The target is the inhibitor I9 domain of subtilisin-like protease CPC735_047380 from Coccidioides posadasii.

Target sequence: SYVVVMNDGLSGLDFESHVKSMAKVQKANALKRDFDNTADGVKFKYNINGWQAYSGKFDNKTIQSILDDPRVNYIEPQRTFR

Starting nanobody, numbered sequentially along the chain: QVQLQESGGGLVQPGGSLRLSCAASGFTVSNSAMSWVRQAPGEGREWVSAINGRAGKTYYADSVKGRFTIARDNVKNTLYLLMDSLKSDDTAVYYCARVTGWSGGKWTFDIWGQGTQVTVSS

The two are predicted to dock like this:
């Protein structure tokens, strides 16, 4: 799983557009799998006083598409702490 | 108050070099997508270059690739445009701007500086 953090100052319209696009890209990349409720993709969206981010499970092709979008600040793997 | 202030413009001969600076206050440059945009006399604004947030990925218009470099100094909260191999076609007012969107290959901006004049002539 990954957390994708958007650039500061990004409009809400651009945030929603990006999230929708990446959900669509991940779904297309998973064409061989049956659609189910545990399918990969966007899981949660966050807007905390203008800090915009989303989480989800994405394959490597989708991660590359996310990183190619100039609206993305950075991406981090979700970490398991021991 | 958020502000951008450009500096470093001037008169330069063809083939010359120039470094533009854009000092930011009221927000952190390294967490924003930032861009340079220019406007030649009698023309619309032309996007030149951008750098995204912490990833630091850089983008250039085809007209400036290989000649211009966008950079930033996070300690000084300052964006730069390093311009090499300048041509007369590069004559313009250069603005720095904070990106608020990107769609269909077009950048949109919410904060603009006042601009700095670059003139390339013999």
């Amino acid at each position: 799983s990954y957390v994708v953090v958007m650039n500061d100052g990004l409009s809400g319209l651009d945030f929603e557009s990006h999230v929708k696009s990446m959900a669509k890209v991940q779904k297309a990349n998973a064409l061989k799998r049956d659609f189910d409720n545990t399918a990969d993709g966007v899981k949660f969206k966050y807007n905390i006083n203008g800090w915009q981010a989303y989480s989800g499970k994405f394959d490597n092709k989708t991660i590359q598409s996310i990183l190619d979008d100039p609206r993305v600040n950075y991406i981090e793997p979700q970490r398991t702490f021991r | 108050q958020v502000q951008l202030q450009e500096s470093g413009g001037g008169l330069v001969q063809p083939g010359g070099s120039l470094r533009l600076s854009c000092a930011a206050s009221g927000f952190t440059v390294s967490n924003s997508a930032m861009s340079w945009v220019r406007q030649a006399p009698g023309e619309g604004r032309e996007w030149v270059s951008a750098i995204n947030g912490r990833a630091g990925k850089t983008y250039y218009a085809d007209s400036v690739k290989g000649r211009f470099t966008i950079a930033r100094d996070n300690v000084k909260n300052t964006l730069y445009l390093l311009m090499d191999s300048l041509k007369s076609d590069d004559t313009a007012v250069y603005y720095c701007a904070r990106v608020t969107g990107w769609s269909g290959g077009k950048w949109t901006f919410d904060i603009w500086g006042q601009g700095t004049q670059v003139t390339v002539s013999s």

All structures and effects on binding described here are computed predictions, not measurements.

## Design 1

The starting binder is the first reference. With glycine in place of Ser30 and serine in place of Thr100, is it at least as good?

Prediction: Yes, it roughly matches the reference, but neither edit is kept. Position 30 in CDR1 only grazes target Asn73 either way. In CDR3, Ser100 keeps the backbone hydrogen bond with target Ser11 but loses threonine's bond to Gly9. Binder Lys57 gains a bond to the backbone of target Leu67, perhaps compensating.

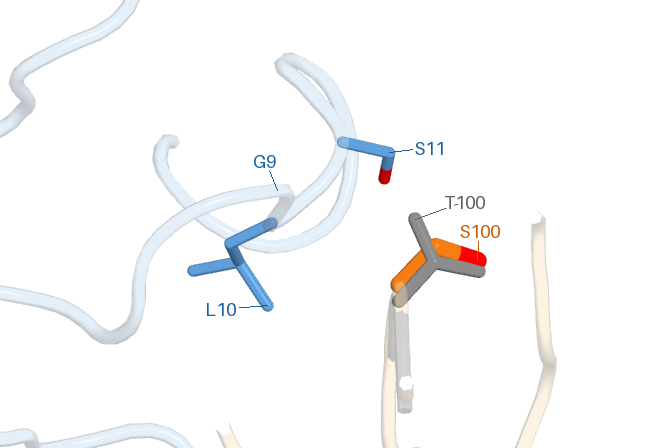
Serine in place of Thr100 beside target Gly9, Leu10 and Ser11, with the old side chain gray, the new one orange and the target's residues blue. Dashes in these pictures mark polar contacts in a single prediction; some don't hold up in repeat predictions, and the text doesn't count them.

## Design 2

Do leucine in place of Ala33 and phenylalanine in place of Trp102 affect binding at all?

Prediction: Yes, they greatly strengthen modelled binding, and this becomes the reference. Leu33 in CDR1 still rests against target Asn7 and now reaches Pro70, plausibly burying more nonpolar surface. Phe102 in CDR3 keeps its backbone bond to target Asp14, but loses the bond to Arg71 and the packing against Pro70 and Arg71. Neither edit can be credited alone.

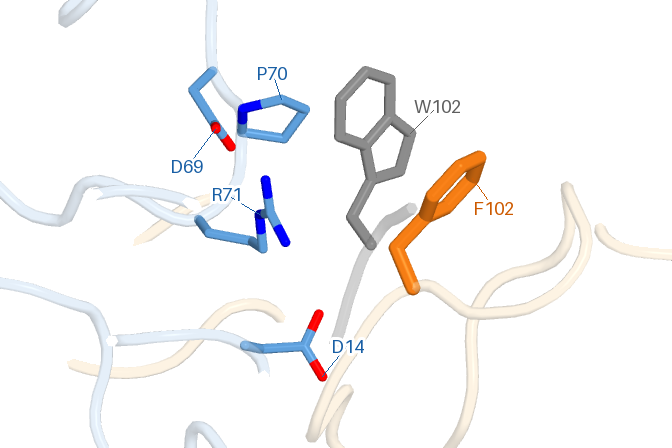
Phenylalanine in place of Trp102, near target Asp14, Pro70 and Arg71.

## Design 3

What is the outcome of glutamine in place of Ala55 and asparagine in place of Asp110?

Prediction: Improved binding is expected, and both edits join the reference. Gln55 in CDR2 retains the backbone bond with target Asn73, while its longer side chain lies against Leu67 and hydrogen-bonds to the backbones of Leu67 and Val72. Asn110 in CDR3 turns a glancing contact into a bond to the backbone of target Gly9. Amides can both donate and accept hydrogen bonds, which may suit this exposed backbone.

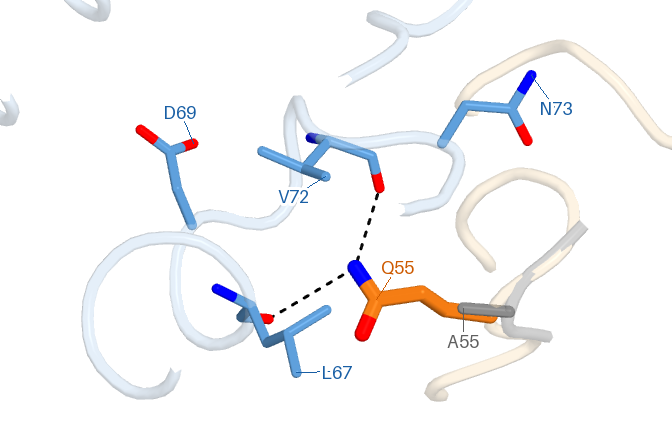
Glutamine in place of Ala55, near target Leu67, Val72 and Asn73.

## Design 4

Would arginine in place of Thr28 and tyrosine in place of Arg98 compromise the binder's hold?

Prediction: Yes, the hold is expected to loosen, so the reference stays. Position 28 in CDR1 makes no lasting contact either way. Tyr98 in CDR3 presses against target Asp8 and Gly9 and bonds to their backbones, which arginine hardly reaches. However, binder Gln55 and Thr100 lose their bonds to target Leu67 and Gly9, respectively, so the new contacts may displace more useful ones.

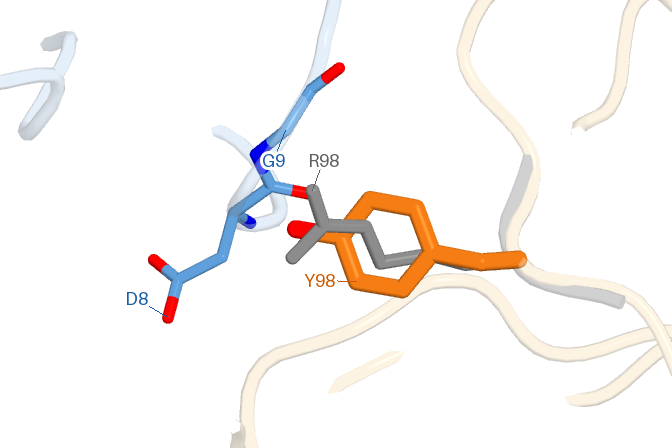
Tyrosine in place of Arg98, near target Asp8 and Gly9.

## Design 5

Does the binder lose affinity with tryptophan in place of Tyr59 and serine in place of Thr100?

Prediction: No, it gains predicted affinity and becomes the reference. Trp59 in CDR2 meets target Pro70 as tyrosine does, but with a broader ring. Ser100 again gives up the bond to target Gly9, while binder Phe102 gains packing against target Pro70 and Arg71 and a backbone bond to Arg71. Since Ser100 also appears in the neutral design 1, tryptophan is the likelier contributor, though it is not tested alone.

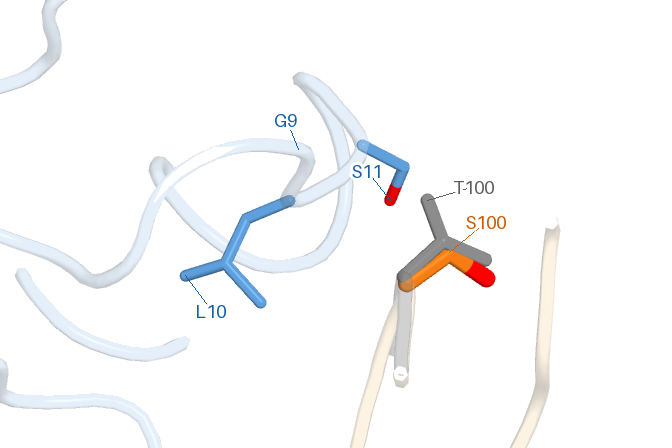
Serine in place of Thr100, near target Gly9, Leu10 and Ser11.

## Design 6

Does a binder with isoleucine in place of Ser100 and tryptophan in place of Phe102 at least equal the reference?

Prediction: No, it falls far short and is set aside. Both positions keep their contacts, which leaves the size of the drop poorly explained. Binder Leu33 loses touch with target Arg71, and binder Asn110 loses its bond to target Gly9, hinting that extra bulk shifts CDR3.

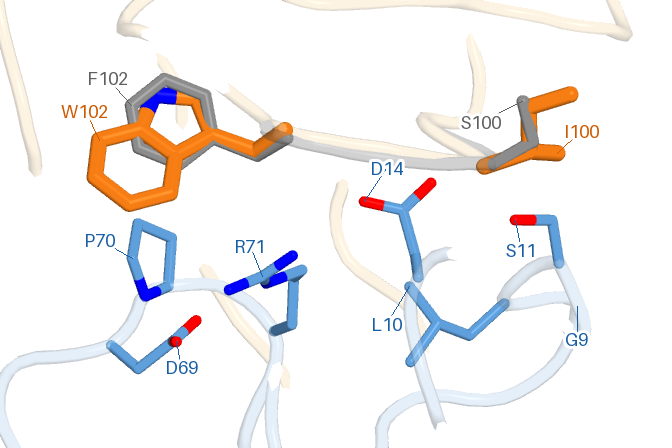
Tryptophan in place of Phe102 and isoleucine in place of Ser100, near target Ser11, Asp14, Pro70 and Arg71.

## Design 7

Do isoleucine in place of Arg54 and valine in place of Ser100 do anything to binding?

Prediction: Yes, they weaken computed binding, and the reference stands. Ile54 in CDR2 adds packing against target Asn73 but loses the backbone-to-backbone bond with it. Val100 adds packing against target Ser11, yet binder Leu33 and Asn110 suffer the same losses as in design 6. A branched, nonpolar residue at 100 may unsettle its surroundings.

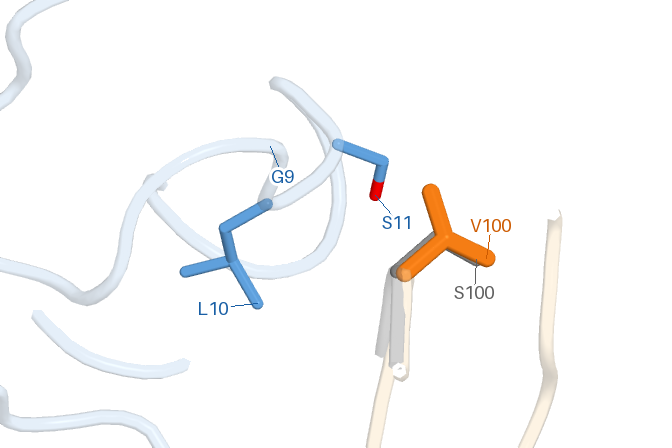
Valine in place of Ser100, near target Gly9, Leu10 and Ser11.

## Design 8

How does binding fare with phenylalanine in place of Arg54 and asparagine in place of Thr108?

Prediction: Severely impaired binding is expected, and neither edit is kept. Phe54 still lies against target Tyr74 but, like isoleucine, loses the backbone pairing with Asn73. Binder Gln55 also lets go of target Leu67, and position 108 in CDR3 loses a faint contact with target Asp14. Hydrophobic residues at 54 may disturb how CDR2 sits.

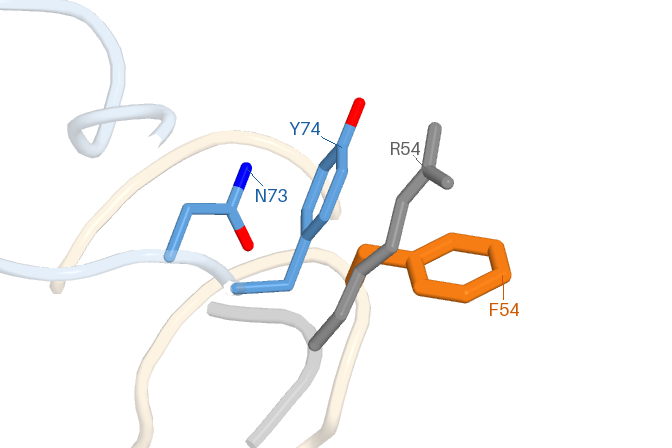
Phenylalanine in place of Arg54, near target Asn73 and Tyr74.

## Design 9

Would tyrosine in place of both Trp59 and Phe102 loosen the binder's grip?

Prediction: Yes, the modelled grip weakens, so the reference remains. Both tyrosines preserve their positions' contacts, including those with target Pro70, although binder Arg54 loses its backbone pairing with target Asn73. The smaller ring at 59 may cover the proline less well, consistent with design 5.

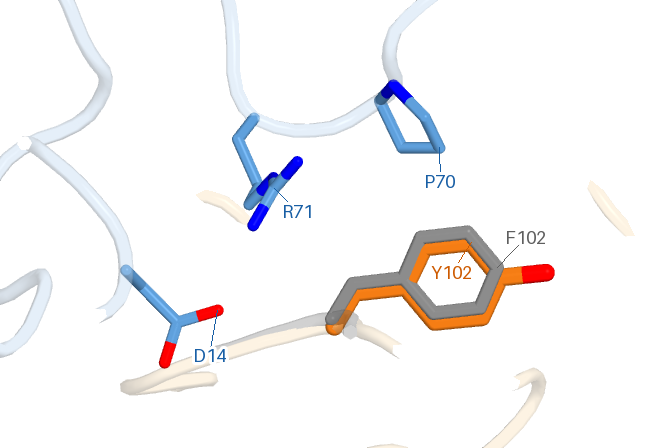
Tyrosine in place of Phe102, near target Asp14, Pro70 and Arg71.

## Design 10

Is affinity lost with tyrosine in place of Phe102 and aspartate in place of Asn110?

Prediction: No, computed affinity is about the same, and the reference is unchanged. Tyr102 reproduces phenylalanine's contacts, while Asp110 gives up the bond to target Gly9. Unless the edits offset each other, both are tolerated. That points tentatively to position 59 for the loss in design 9, and to position 55 for the gain in design 3.

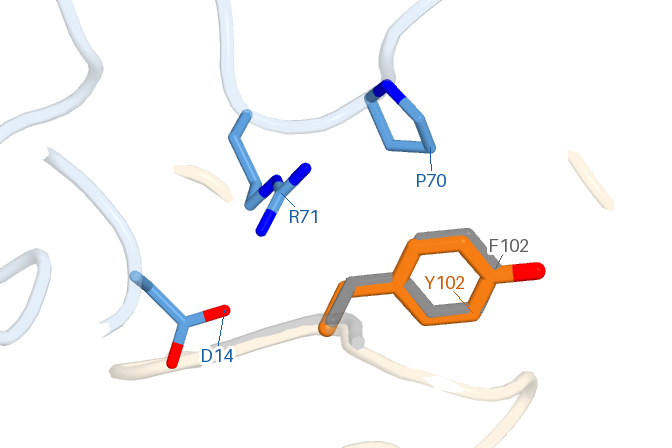
Tyrosine in place of Phe102, beside target Asp14, Pro70 and Arg71.

## Design 11

With leucine in place of Phe102 and phenylalanine in place of Ser103, does the binder clear the bar set by the reference?

Prediction: No, it misses by a wide margin and is dropped. Leu102 still touches target Pro70 and Arg71 but loses its backbone bond to Arg71. In CDR3, Ser103 skims target Asp14, Ser17 and Arg71, whereas Phe103 finds no stable partner. The loop may need a flat ring at 102, a small residue at 103, or both.

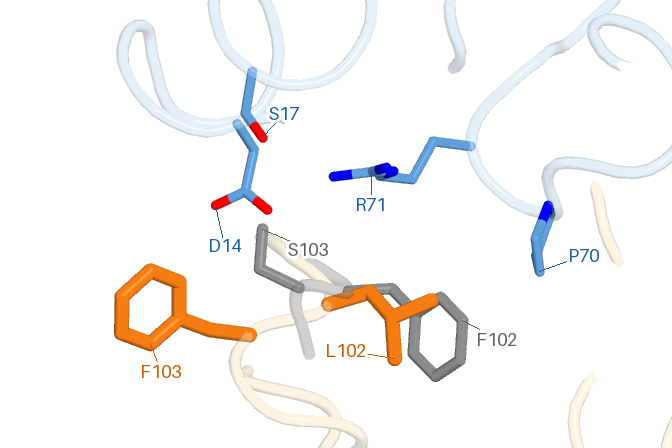
Leucine in place of Phe102 and phenylalanine in place of Ser103, near target Asp14, Ser17, Pro70 and Arg71.

## Design 12

Do glutamine in place of Gly53 and arginine in place of Phe102 make any difference?

Prediction: Yes, they sharply weaken predicted binding, and both are discarded. Position 53 in CDR2 loses its backbone bond to target Asn7, perhaps because there is little room for a side chain. Arg102 keeps only the backbone bond to target Asp14, and its positive charge may be unwelcome beside target Arg71. Binder Leu33 also parts from target Asn7 and Arg71.

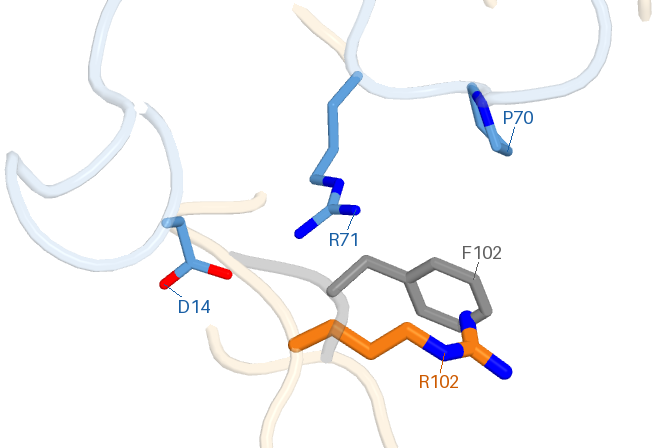
Arginine in place of Phe102, near target Asp14, Pro70 and Arg71.

## Design 13

What happens to binding with glycine in place of Gln55 and valine in place of Ser100?

Prediction: Modelled binding is greatly impaired, so the reference holds. Gly55 loses all of glutamine's contacts with target Leu67, Val72 and Asn73, even the backbone pairing, possibly because glycine makes the loop more flexible. Val100 again adds packing against target Ser11, but binder Leu33 pulls away from target Pro70 and Arg71.

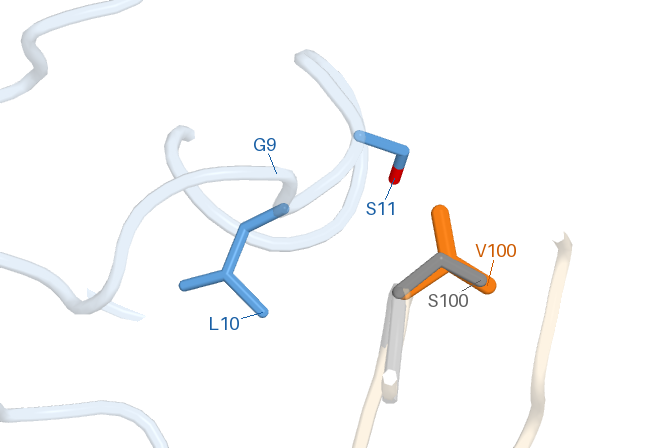
Valine in place of Ser100, beside target Gly9, Leu10 and Ser11.

## Design 14

Would histidine in place of Ser32 and methionine in place of Gly101 compromise the hold on the target?

Prediction: Yes, a far weaker hold is expected, and neither edit carries forward. Both positions go from marginal contact to packing, His32 in CDR1 against target Asp8 and Met101 in CDR3 against target Leu13 and Asp14. Binder Asn110 loses its bond to target Gly9, but design 10 tolerates that. The contacts do not explain the drop, though the loop's shape may depend on glycine.

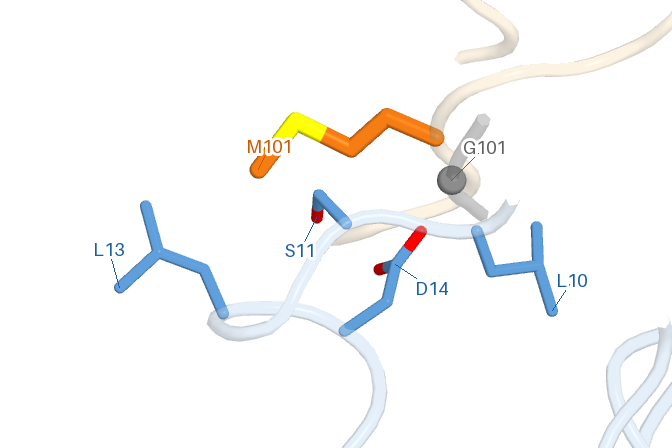
Methionine in place of Gly101, near target Leu10, Leu13 and Asp14.

## Design 15

Does the binder lose affinity with tryptophan in place of Leu33 and serine in place of Arg98?

Prediction: Yes, predicted affinity falls steeply, and the reference is retained. This binder cannot be placed reliably on the target, so its contacts are unknown. Tryptophan may overfill the space leucine occupies among target Asn7, Pro70 and Arg71. Binder Arg98, despite only brushing the target, may also support CDR3.

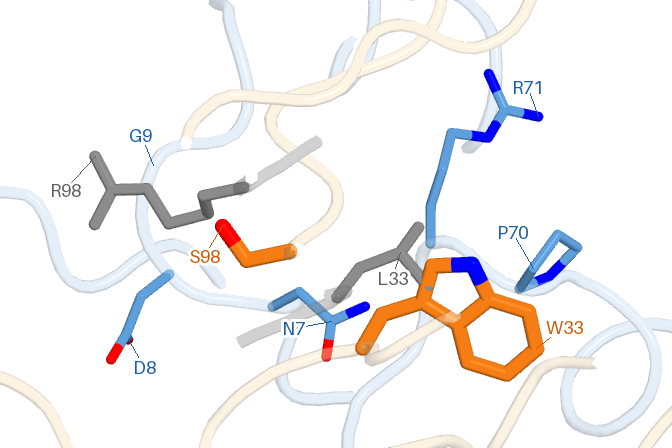
Tryptophan in place of Leu33 and serine in place of Arg98, with target Asn7, Asp8, Gly9, Pro70 and Arg71.

## What the predictions favor

Design 5 is the best overall, with a confidently modelled interface and far better predicted binding than the start. It carries the new residues Leu33, Gln55, Trp59, Ser100, Phe102 and Asn110.

Final sequence: QVQLQESGGGLVQPGGSLRLSCAASGFTVSNSLMSWVRQAPGEGREWVSAINGRQGKTWYADSVKGRFTIARDNVKNTLYLLMDSLKSDDTAVYYCARVSGFSGGKWTFNIWGQGTQVTVSS

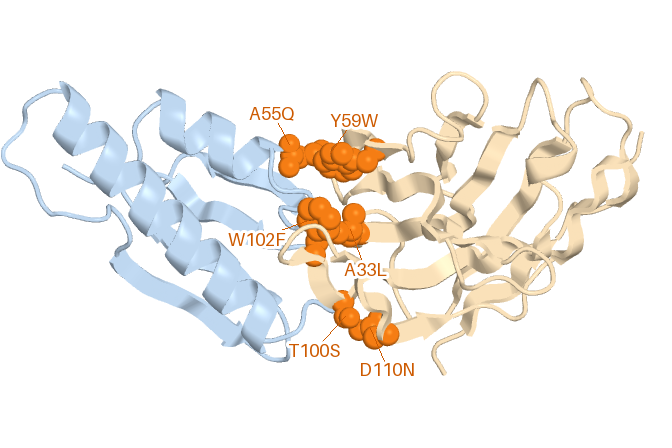
The final complex, with the target pale blue, the binder pale orange and side chains that differ from the start as orange spheres.

The predictions favor nonpolar cover around target Pro70. The binder supplies it through a medium aliphatic side chain at 33, tryptophans at 59 and 107, and phenylalanine or perhaps tyrosine at 102.

They also favor hydrogen bonds to the target's backbone. Binder Asn52, Arg54 and Gln55 engage target Leu67, Val72 and Asn73, with a long amide well suited to 55, while binder Lys57 forms a salt bridge with target Asp68. Binder Asn31 and a small, polar Ser100 pair with target Asp8 and Ser11. Position 110 appears to accept asparagine or aspartate.

Because the edits come in pairs, the cautions are inferences. The predictions favor keeping the binder's glycines at 53 and 101 and its arginines at 54 and 98. They disfavor added bulk at 32 or 103, tryptophan at 33, glycine at 55, branched nonpolar residues at 100, and leucine, arginine or tryptophan at 102.